The target was a DUF3224 domain-containing protein from Streptomyces.

Target sequence: MASASRTTTAAFTGVSWDEKDVSGSAPGPRLARASVVNDYTGGIEAKGAACAYTLTYVTEVSGVFSGMERLDGSLDGRPGTFVVHQDGSFDEEGVIRCTFTVVPGSGTDGLAGLTGKGGYEVRPGEQRVEVTFTYELD

Starting minibinder: MKKKSLYEKIRELAEEKVENSKDLSEETLRKIALEIIRELGGQSLMERVQRYAIALAILRELKRKRQ

A model of the two together, with the target as the first chain:
Amino acid sequence: MASASRTTTAAFTGVSWDEKDVSGSAPGPRLARASVVNDYTGGIEAKGAACAYTLTYVTEVSGVFSGMERLDGSLDGRPGTFVVHQDGSFDEEGVIRCTFTVVPGSGTDGLAGLTGKGGYEVRPGEQRVEVTFTYELD
Amino acid sequence: MKKKSLYEKIRELAEEKVENSKDLSEETLRKIALEIIRELGGQSLMERVQRYAIALAILRELKRKRQ
Repeated sequence: MASASRTTTAAFTGVSWDEKDVSGSAPGPRLARASVVNDYTGGIEAKGAACAYTLTYVTEVSGVFSGMERLDGSLDGRPGTFVVHQDGSFDEEGVIRCTFTVVPGSGTDGLAGLTGKGGYEVRPGEQRVEVTFTYELD
Repeated sequence: MKKKSLYEKIRELAEEKVENSKDLSEETLRKIALEIIRELGGQSLMERVQRYAIALAILRELKRKRQ
């Protein structure tokens, strides 16, 4: 019998965002990096999740980003840490979209062997970002 | 003592800038929206992008009313 896929929901809010230009400058297209801290609650519990993004601003308000986030806490009550690789976009209508996958081998403790994928979509006016995460343990 | 909401701050700036502008083309409205988010600040990507979208929506509303 194969391990069962599980789906959970969680939400995050931003704690901090420290961004610097890497190459190019506003208002032109540019490359930036950001050091980010998020707090997760729900099916994922992780305070102070550290995230690092690289961003391309195609305009001042549209572009793409990619990065890694380390979650330290619990997943549906199982303690441990894991890292997700994120890819996302933001557009001039204010919509932010992201998908992410667990980095193979990154799970620890109760999360050893974790694999999974998730995502979110945020529209203007939303402050708490709801994520959906589908995963397997083993 | 109450503080103005972010929406109220954005609306006030939008009203001021529209009143002082003779050109309400989409290009100009987008430039005005960028001015507004630069004046308000905001560190995170989410803050800046969402504020821009809110500002632009308000500016489009104000243009429609002026016409």

All structures and effects on binding described here came from computation, not measurement.

Round 1 changed the binder's leucine 34 to valine, in helix 2, where the leucine lay against target Glu60. This probably left the binder binding less tightly. Valine still touched Glu60, so the contacts did not explain the loss, though its branching near the backbone may have suited the helix poorly.

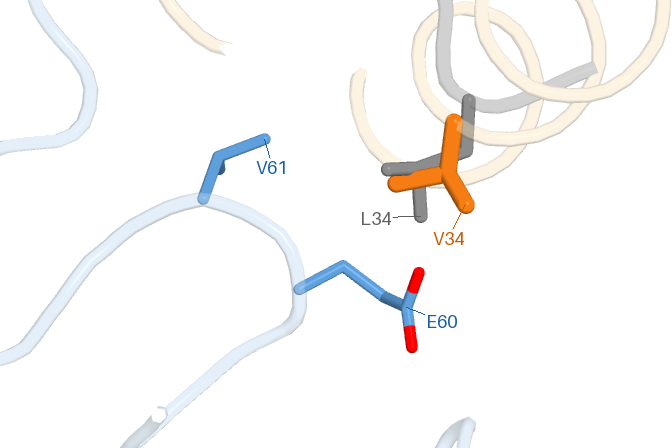
Leucine 34 to valine beside target Glu60 and Val61, with the old side chain gray, the new one orange and target residues blue. The close-ups each come from a single predicted structure, whose polar contacts are dashed; the discussion ignores those that don't recur across predictions.

Round 2 changed glutamine 43 to lysine, methionine 46 to phenylalanine and arginine 51 to asparagine. Loop residue Gln43 grazed target Trp17 and Glu19; in helix 3, Met46 rested on target Ile96 and Val122, while Arg51 had no stable contact. The variant was predicted to bind better and became the baseline. Phe46 kept methionine's partners and added target Trp17 and Tyr120, positions 43 and 51 gained nothing, and binder Gln50 lost its hydrogen bond to the backbone of target Arg123. Fuller hydrophobic packing was a plausible cause, though the changes came together.

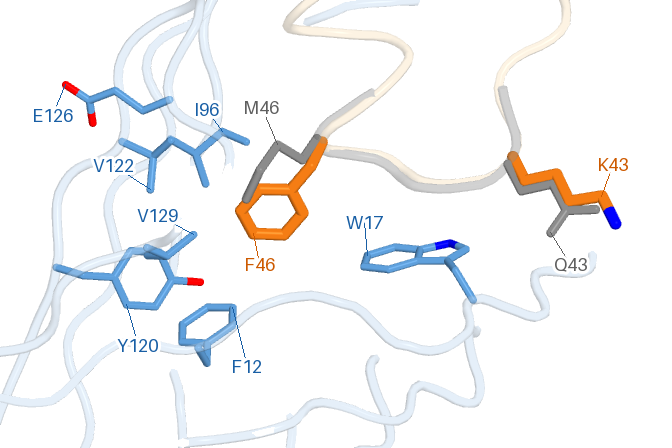
Methionine 46 to phenylalanine and glutamine 43 to lysine, with target Trp17, Ile96, Tyr120 and Val122.

Round 3 changed phenylalanine 46 to leucine, replacing the ring that touched target Trp17, Ile96, Tyr120 and Val122. Predicted affinity was compromised. Leucine retained only Ile96, suggesting that a smaller hydrophobic side chain could not span this patch.

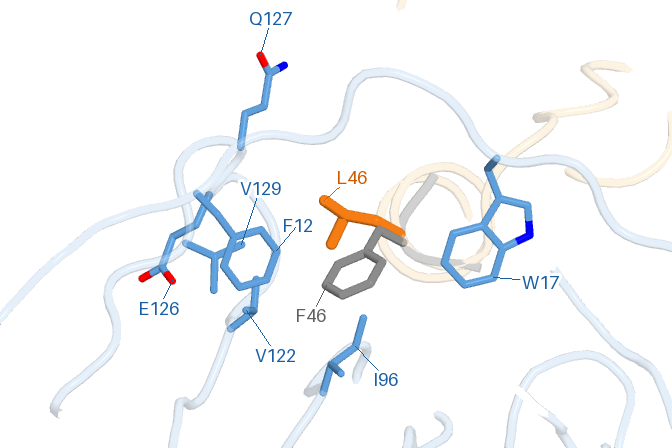
Phenylalanine 46 to leucine, with target Trp17, Ile96 and Val122.

Round 4 changed arginine 30 to lysine, leucine 45 to isoleucine and alanine 53 to arginine. Binder Arg30, in helix 2, formed salt bridges with target Glu92 and Glu93. In helix 3, Leu45 nestled against target Trp17, Tyr57, Phe65 and Phe90, and Ala53 met Pro124. The modelled hold was far looser. Lys30 kept only Glu92, Ile45 added Leu55 and Ile96, and Arg53 reached Gly94 and bonded to Glu93. Binder Phe46 traded target Tyr120 for Phe12, and binder Gln50 left Pro124. Bulk at 53 or branching at 45 may have shifted the helix, but neither was tested alone.

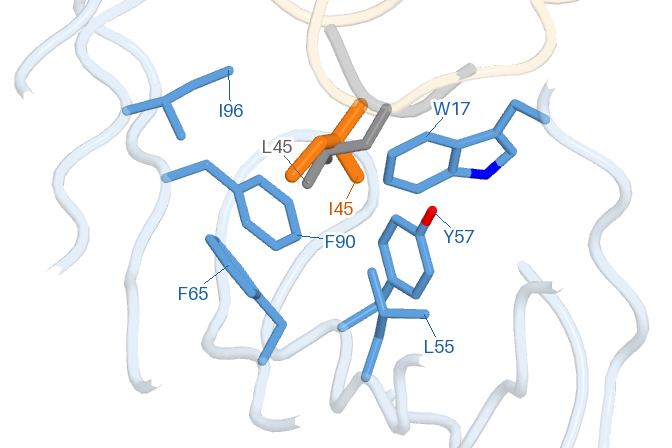
Leucine 45 to isoleucine among target Trp17, Leu55, Tyr57, Phe65, Phe90 and Ile96.

Round 5 changed only leucine 45 to methionine, again at the target's aromatic cluster of Trp17, Tyr57, Phe65 and Phe90. The variant was a better predicted binder and became the baseline. Met45 added target Leu55 and Ile96, binder Val49 gained target Val61, and Gln50 recovered its bond to target Arg123. Isoleucine had reached the same partners, so the advantage may have lain in how comfortably a flexible, unbranched chain fitted among them.

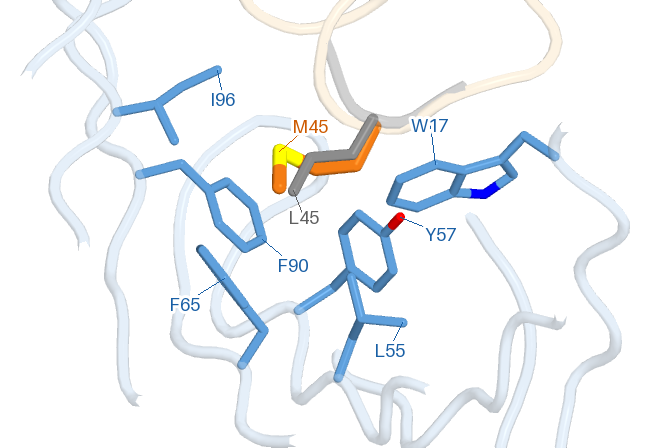
Leucine 45 to methionine among target Trp17, Leu55, Tyr57, Phe65, Phe90 and Ile96.

Round 6 changed arginine 30 to lysine, arginine 38 to glutamate and tyrosine 52 to valine. The helix 2 arginines paired with target Glu92 and Glu60, respectively, and Tyr52 in helix 3 covered Val61 and Glu92. Computed binding worsened. Both salt bridges vanished, and Val52 kept only Val61. Binder Leu34 also left Glu60, and Gln50 touched target Ile96 while Met45 lost it. Poorer charge matching and a missing ring could each have contributed.

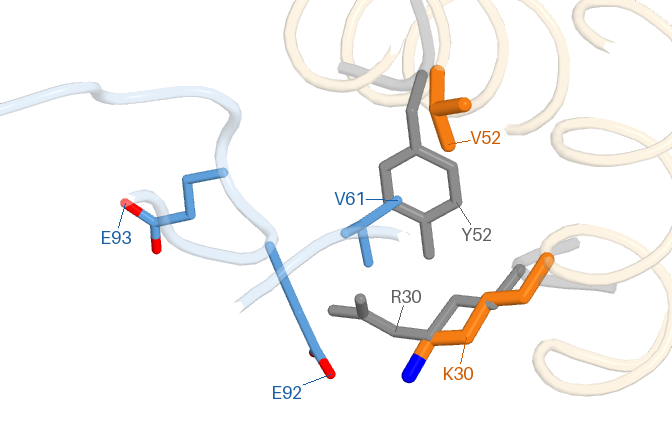
Tyrosine 52 to valine and arginine 30 to lysine, with target Val61, Glu92 and Glu93.

Round 7 changed tyrosine 52 to phenylalanine, over target Val61 and Glu92. The binder probably bound about as tightly, and the baseline stayed. Phenylalanine kept both contacts, suggesting that the hydroxyl was dispensable.

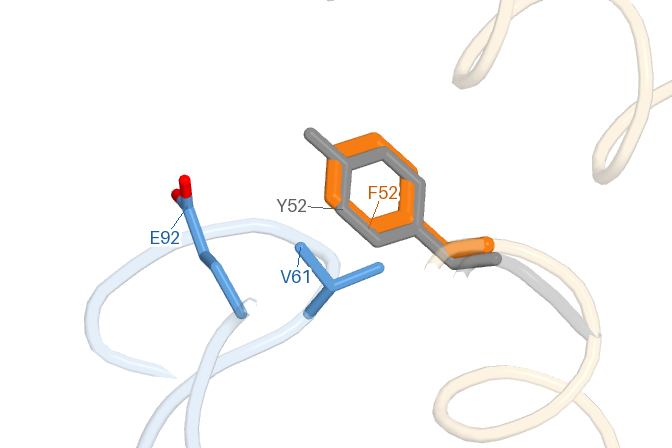
Tyrosine 52 to phenylalanine beside target Val61 and Glu92.

Round 8 changed lysine 3 to glutamine, serine 25 to threonine and tyrosine 52 to phenylalanine. The first two sat in loops without lasting target contact, while Tyr52 touched Val61 and Glu92. The variant was expected to bind much like the baseline. The loop residues stayed uninvolved, and the ring kept its partners.

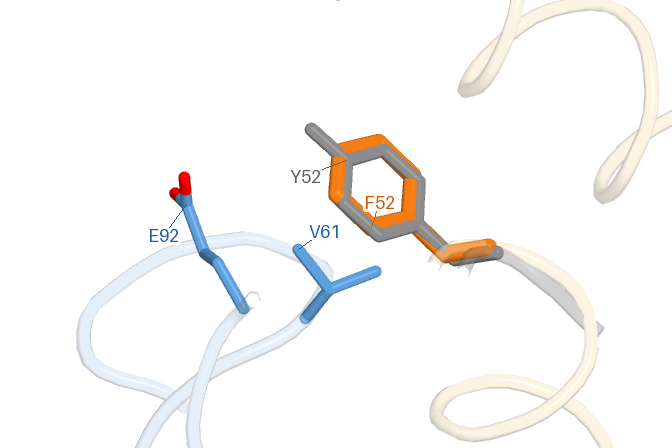
Tyrosine 52 to phenylalanine, with target Val61 and Glu92.

Round 9 changed arginine 48 to aspartate in helix 3. The arginine formed a salt bridge with target Glu19 and a hydrogen bond with Tyr57, despite lying near the target's own Arg30. Predicted affinity fell sharply. Asp48 lost both bonds and merely brushed target Val61. Binder Met45 gained backbone hydrogen bonds to Glu19 and Tyr57, but Phe46, Val49 and Gln50 each lost contacts. A short, negative side chain seemed unable to replace arginine's reach and charge.

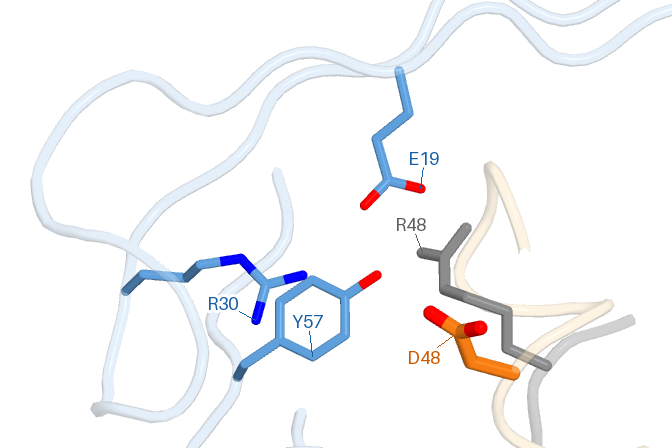
Arginine 48 to aspartate, with target Glu19, Arg30 and Tyr57.

Round 10 changed lysine 3 to glutamine and, in helix 1, leucine 6 to isoleucine and valine 18 to alanine. None touched the target consistently. The modelled hold remained about as it was, presumably because the replacements also stayed outside the interface.

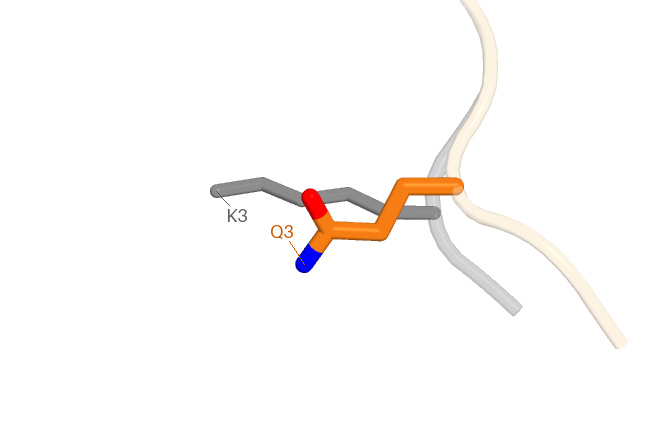
Lysine 3 to glutamine, with no target residue close enough to draw.

Round 11 changed lysine 3 to glutamine, tyrosine 52 to phenylalanine and lysine 65 to arginine, the last in helix 3. Only Tyr52 engaged the target, at Val61 and Glu92. The variant was about as good a predicted binder as the baseline. Phe52 preserved that packing, and the others added none.

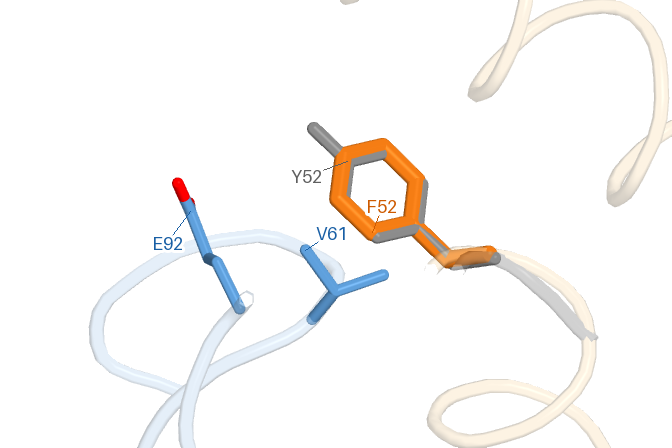
Tyrosine 52 to phenylalanine next to target Val61 and Glu92.

Round 12 changed lysine 3 to glutamine alone, at a loop position clear of the target. Computed binding held. Glutamine made no stable contact either, so the charge here appeared unimportant.

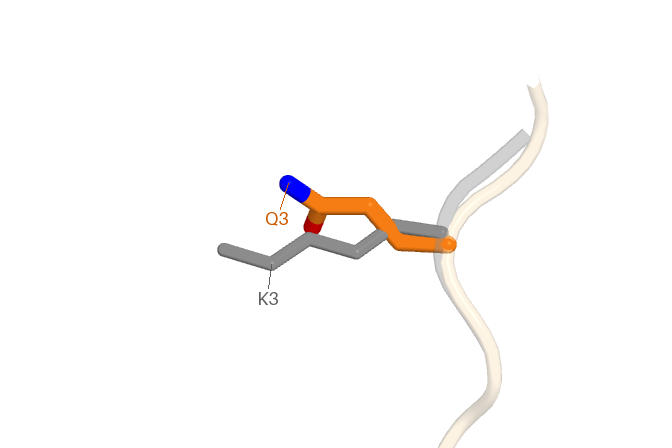
Lysine 3 to glutamine, with no target residue near enough to show.

Round 13 changed phenylalanine 46 to tyrosine, where the ring lay against target Trp17, Ile96 and Tyr120. This probably left the binder binding less tightly. Tyr46 hydrogen-bonded to the backbone of target Glu126 but kept only Ile96 of its packing partners. Binder Met45 gained a backbone bond to target Glu19, while Val49 lost Val61 and Gln50 lost Arg123 and Pro124. Accommodating the hydroxyl may have drawn the ring off its hydrophobic seat.

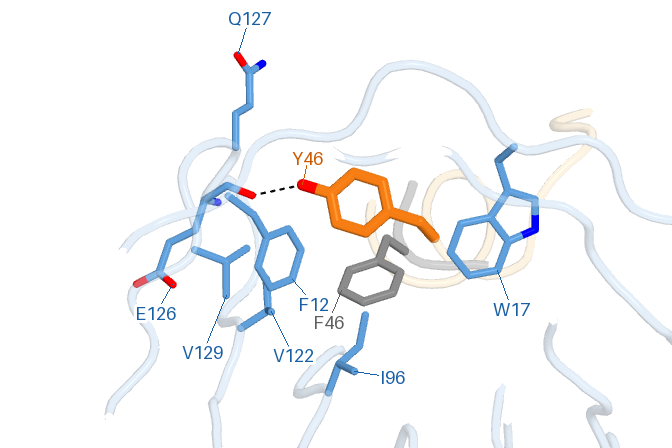
Phenylalanine 46 to tyrosine, with target Trp17, Ile96 and Glu126.

Round 14 changed isoleucine 36 to valine, at a helix 2 position without regular target contact. The variant was expected to bind about the same. Valine likewise stayed off the target, and the binder apparently tolerated the smaller side chain.

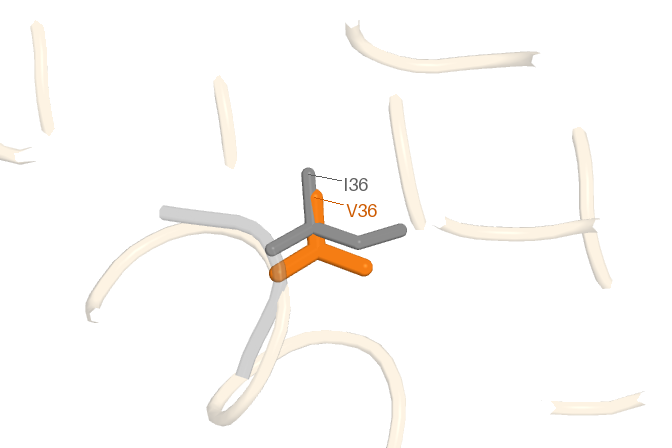
Isoleucine 36 to valine, with no target residue close enough to draw.

Round 15 changed lysine 9 to arginine in helix 1, outside the interface. Predicted affinity was essentially conserved. Arginine kept the charge and found no target partner.

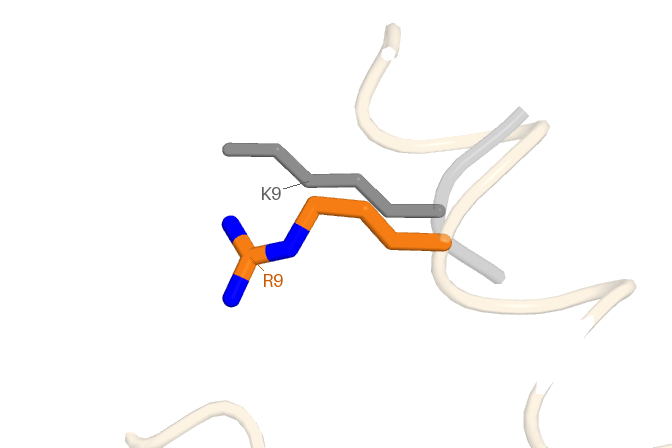
Lysine 9 to arginine, with no target residue near enough to show.

Round 16 changed leucine 6 to isoleucine, at a helix 1 position that did not engage the target. The modelled hold stayed much as it was, consistent with a similar side chain that also made no lasting contact.

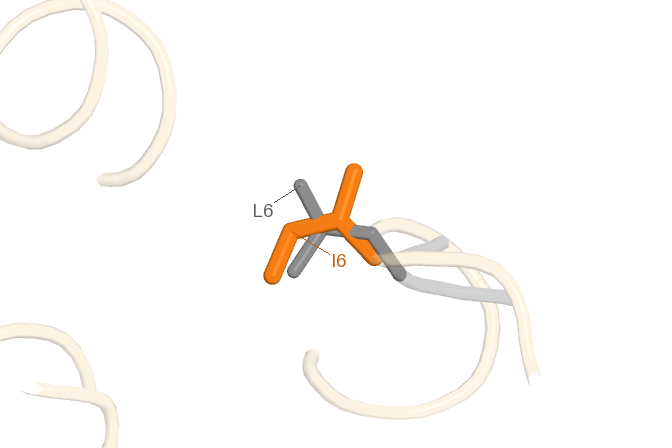
Leucine 6 to isoleucine, with no target residue close enough to draw.

Round 17 changed leucine 34 to methionine, lysine 43 to glutamate and alanine 53 to glycine. Leu34 rested on target Glu60 and Val61, Lys43 skimmed Trp17 and Glu19, and Ala53 met Pro124. The variant was predicted to be about as good a binder, and the baseline stayed. Met34 and Glu43 kept the same contacts, while Gly53 only grazed the target. Binder Arg30 gained a bond to the backbone of target Glu92 and Val49 reached Ile96, but Gln50 left Pro124 and binder Glu26 neared the like-charged target Glu93. Gains and losses may have cancelled.

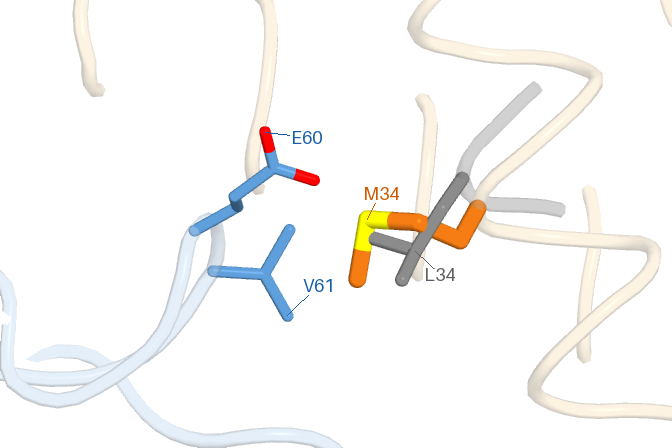
Leucine 34 to methionine beside target Glu60 and Val61.

Round 18 changed leucine 34 to proline, phenylalanine 46 to methionine and tyrosine 52 to phenylalanine. Leu34 touched target Glu60 and Val61, Phe46 touched Trp17, Ile96 and Tyr120, and Tyr52 touched Val61 and Glu92. Computed binding worsened greatly. Pro34 scarcely reached Glu60, Met46 met only Ile96 and Val129, and Phe52 kept its partners. Since Phe52 alone had been neutral, suspicion fell on proline distorting helix 2, the missing ring at 46, or both.

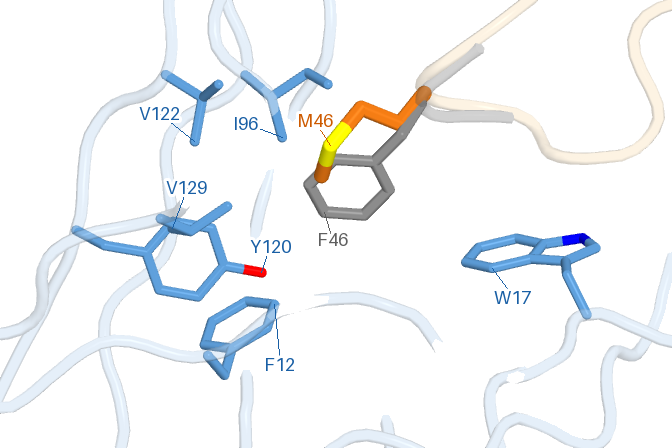
Phenylalanine 46 to methionine, with target Trp17, Ile96, Tyr120 and Val129.

The best design was the baseline from round 5, carrying Lys43, Met45, Phe46 and Asn51. It was predicted to bind far better than the start, with a confidently modelled interface.

Final sequence: MKKKSLYEKIRELAEEKVENSKDLSEETLRKIALEIIRELGGKSMFERVQNYAIALAILRELKRKRQ

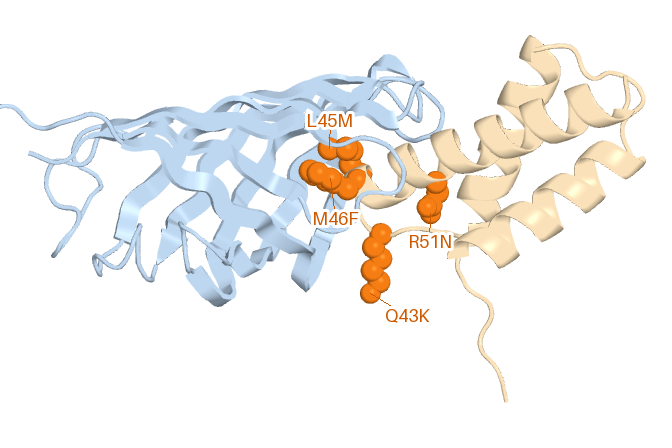
The final complex, with the target pale blue, the binder pale orange and side chains that differ from the start as orange spheres.

The predictions favored a hydrophobic center on binder helix 3: flexible Met45 among target Trp17, Leu55, Tyr57, Phe65, Phe90 and Ile96, and Phe46 against Trp17, Ile96 and Tyr120. Tyrosine or phenylalanine served at binder position 52, over target Val61 and Glu92. Binder Val49 added packing on target Val61, Phe90 and Gly94, while Gln50 and the small Ala53 met the Arg123–Pro124 loop.

Around that center, the predictions favored positive side chains facing the target's glutamates, most clearly binder Arg48 at Glu19 and, on evidence from combined changes, Arg30 at Glu92 and Arg38 at Glu60. Position 34 suited leucine and appeared to tolerate methionine, and the tested changes outside the interface mattered little. The predictions argued against aspartate at 48, leucine or tyrosine at 46 and valine at 34, and, less certainly, against proline at 34, isoleucine at 45, valine at 52 and arginine at 53.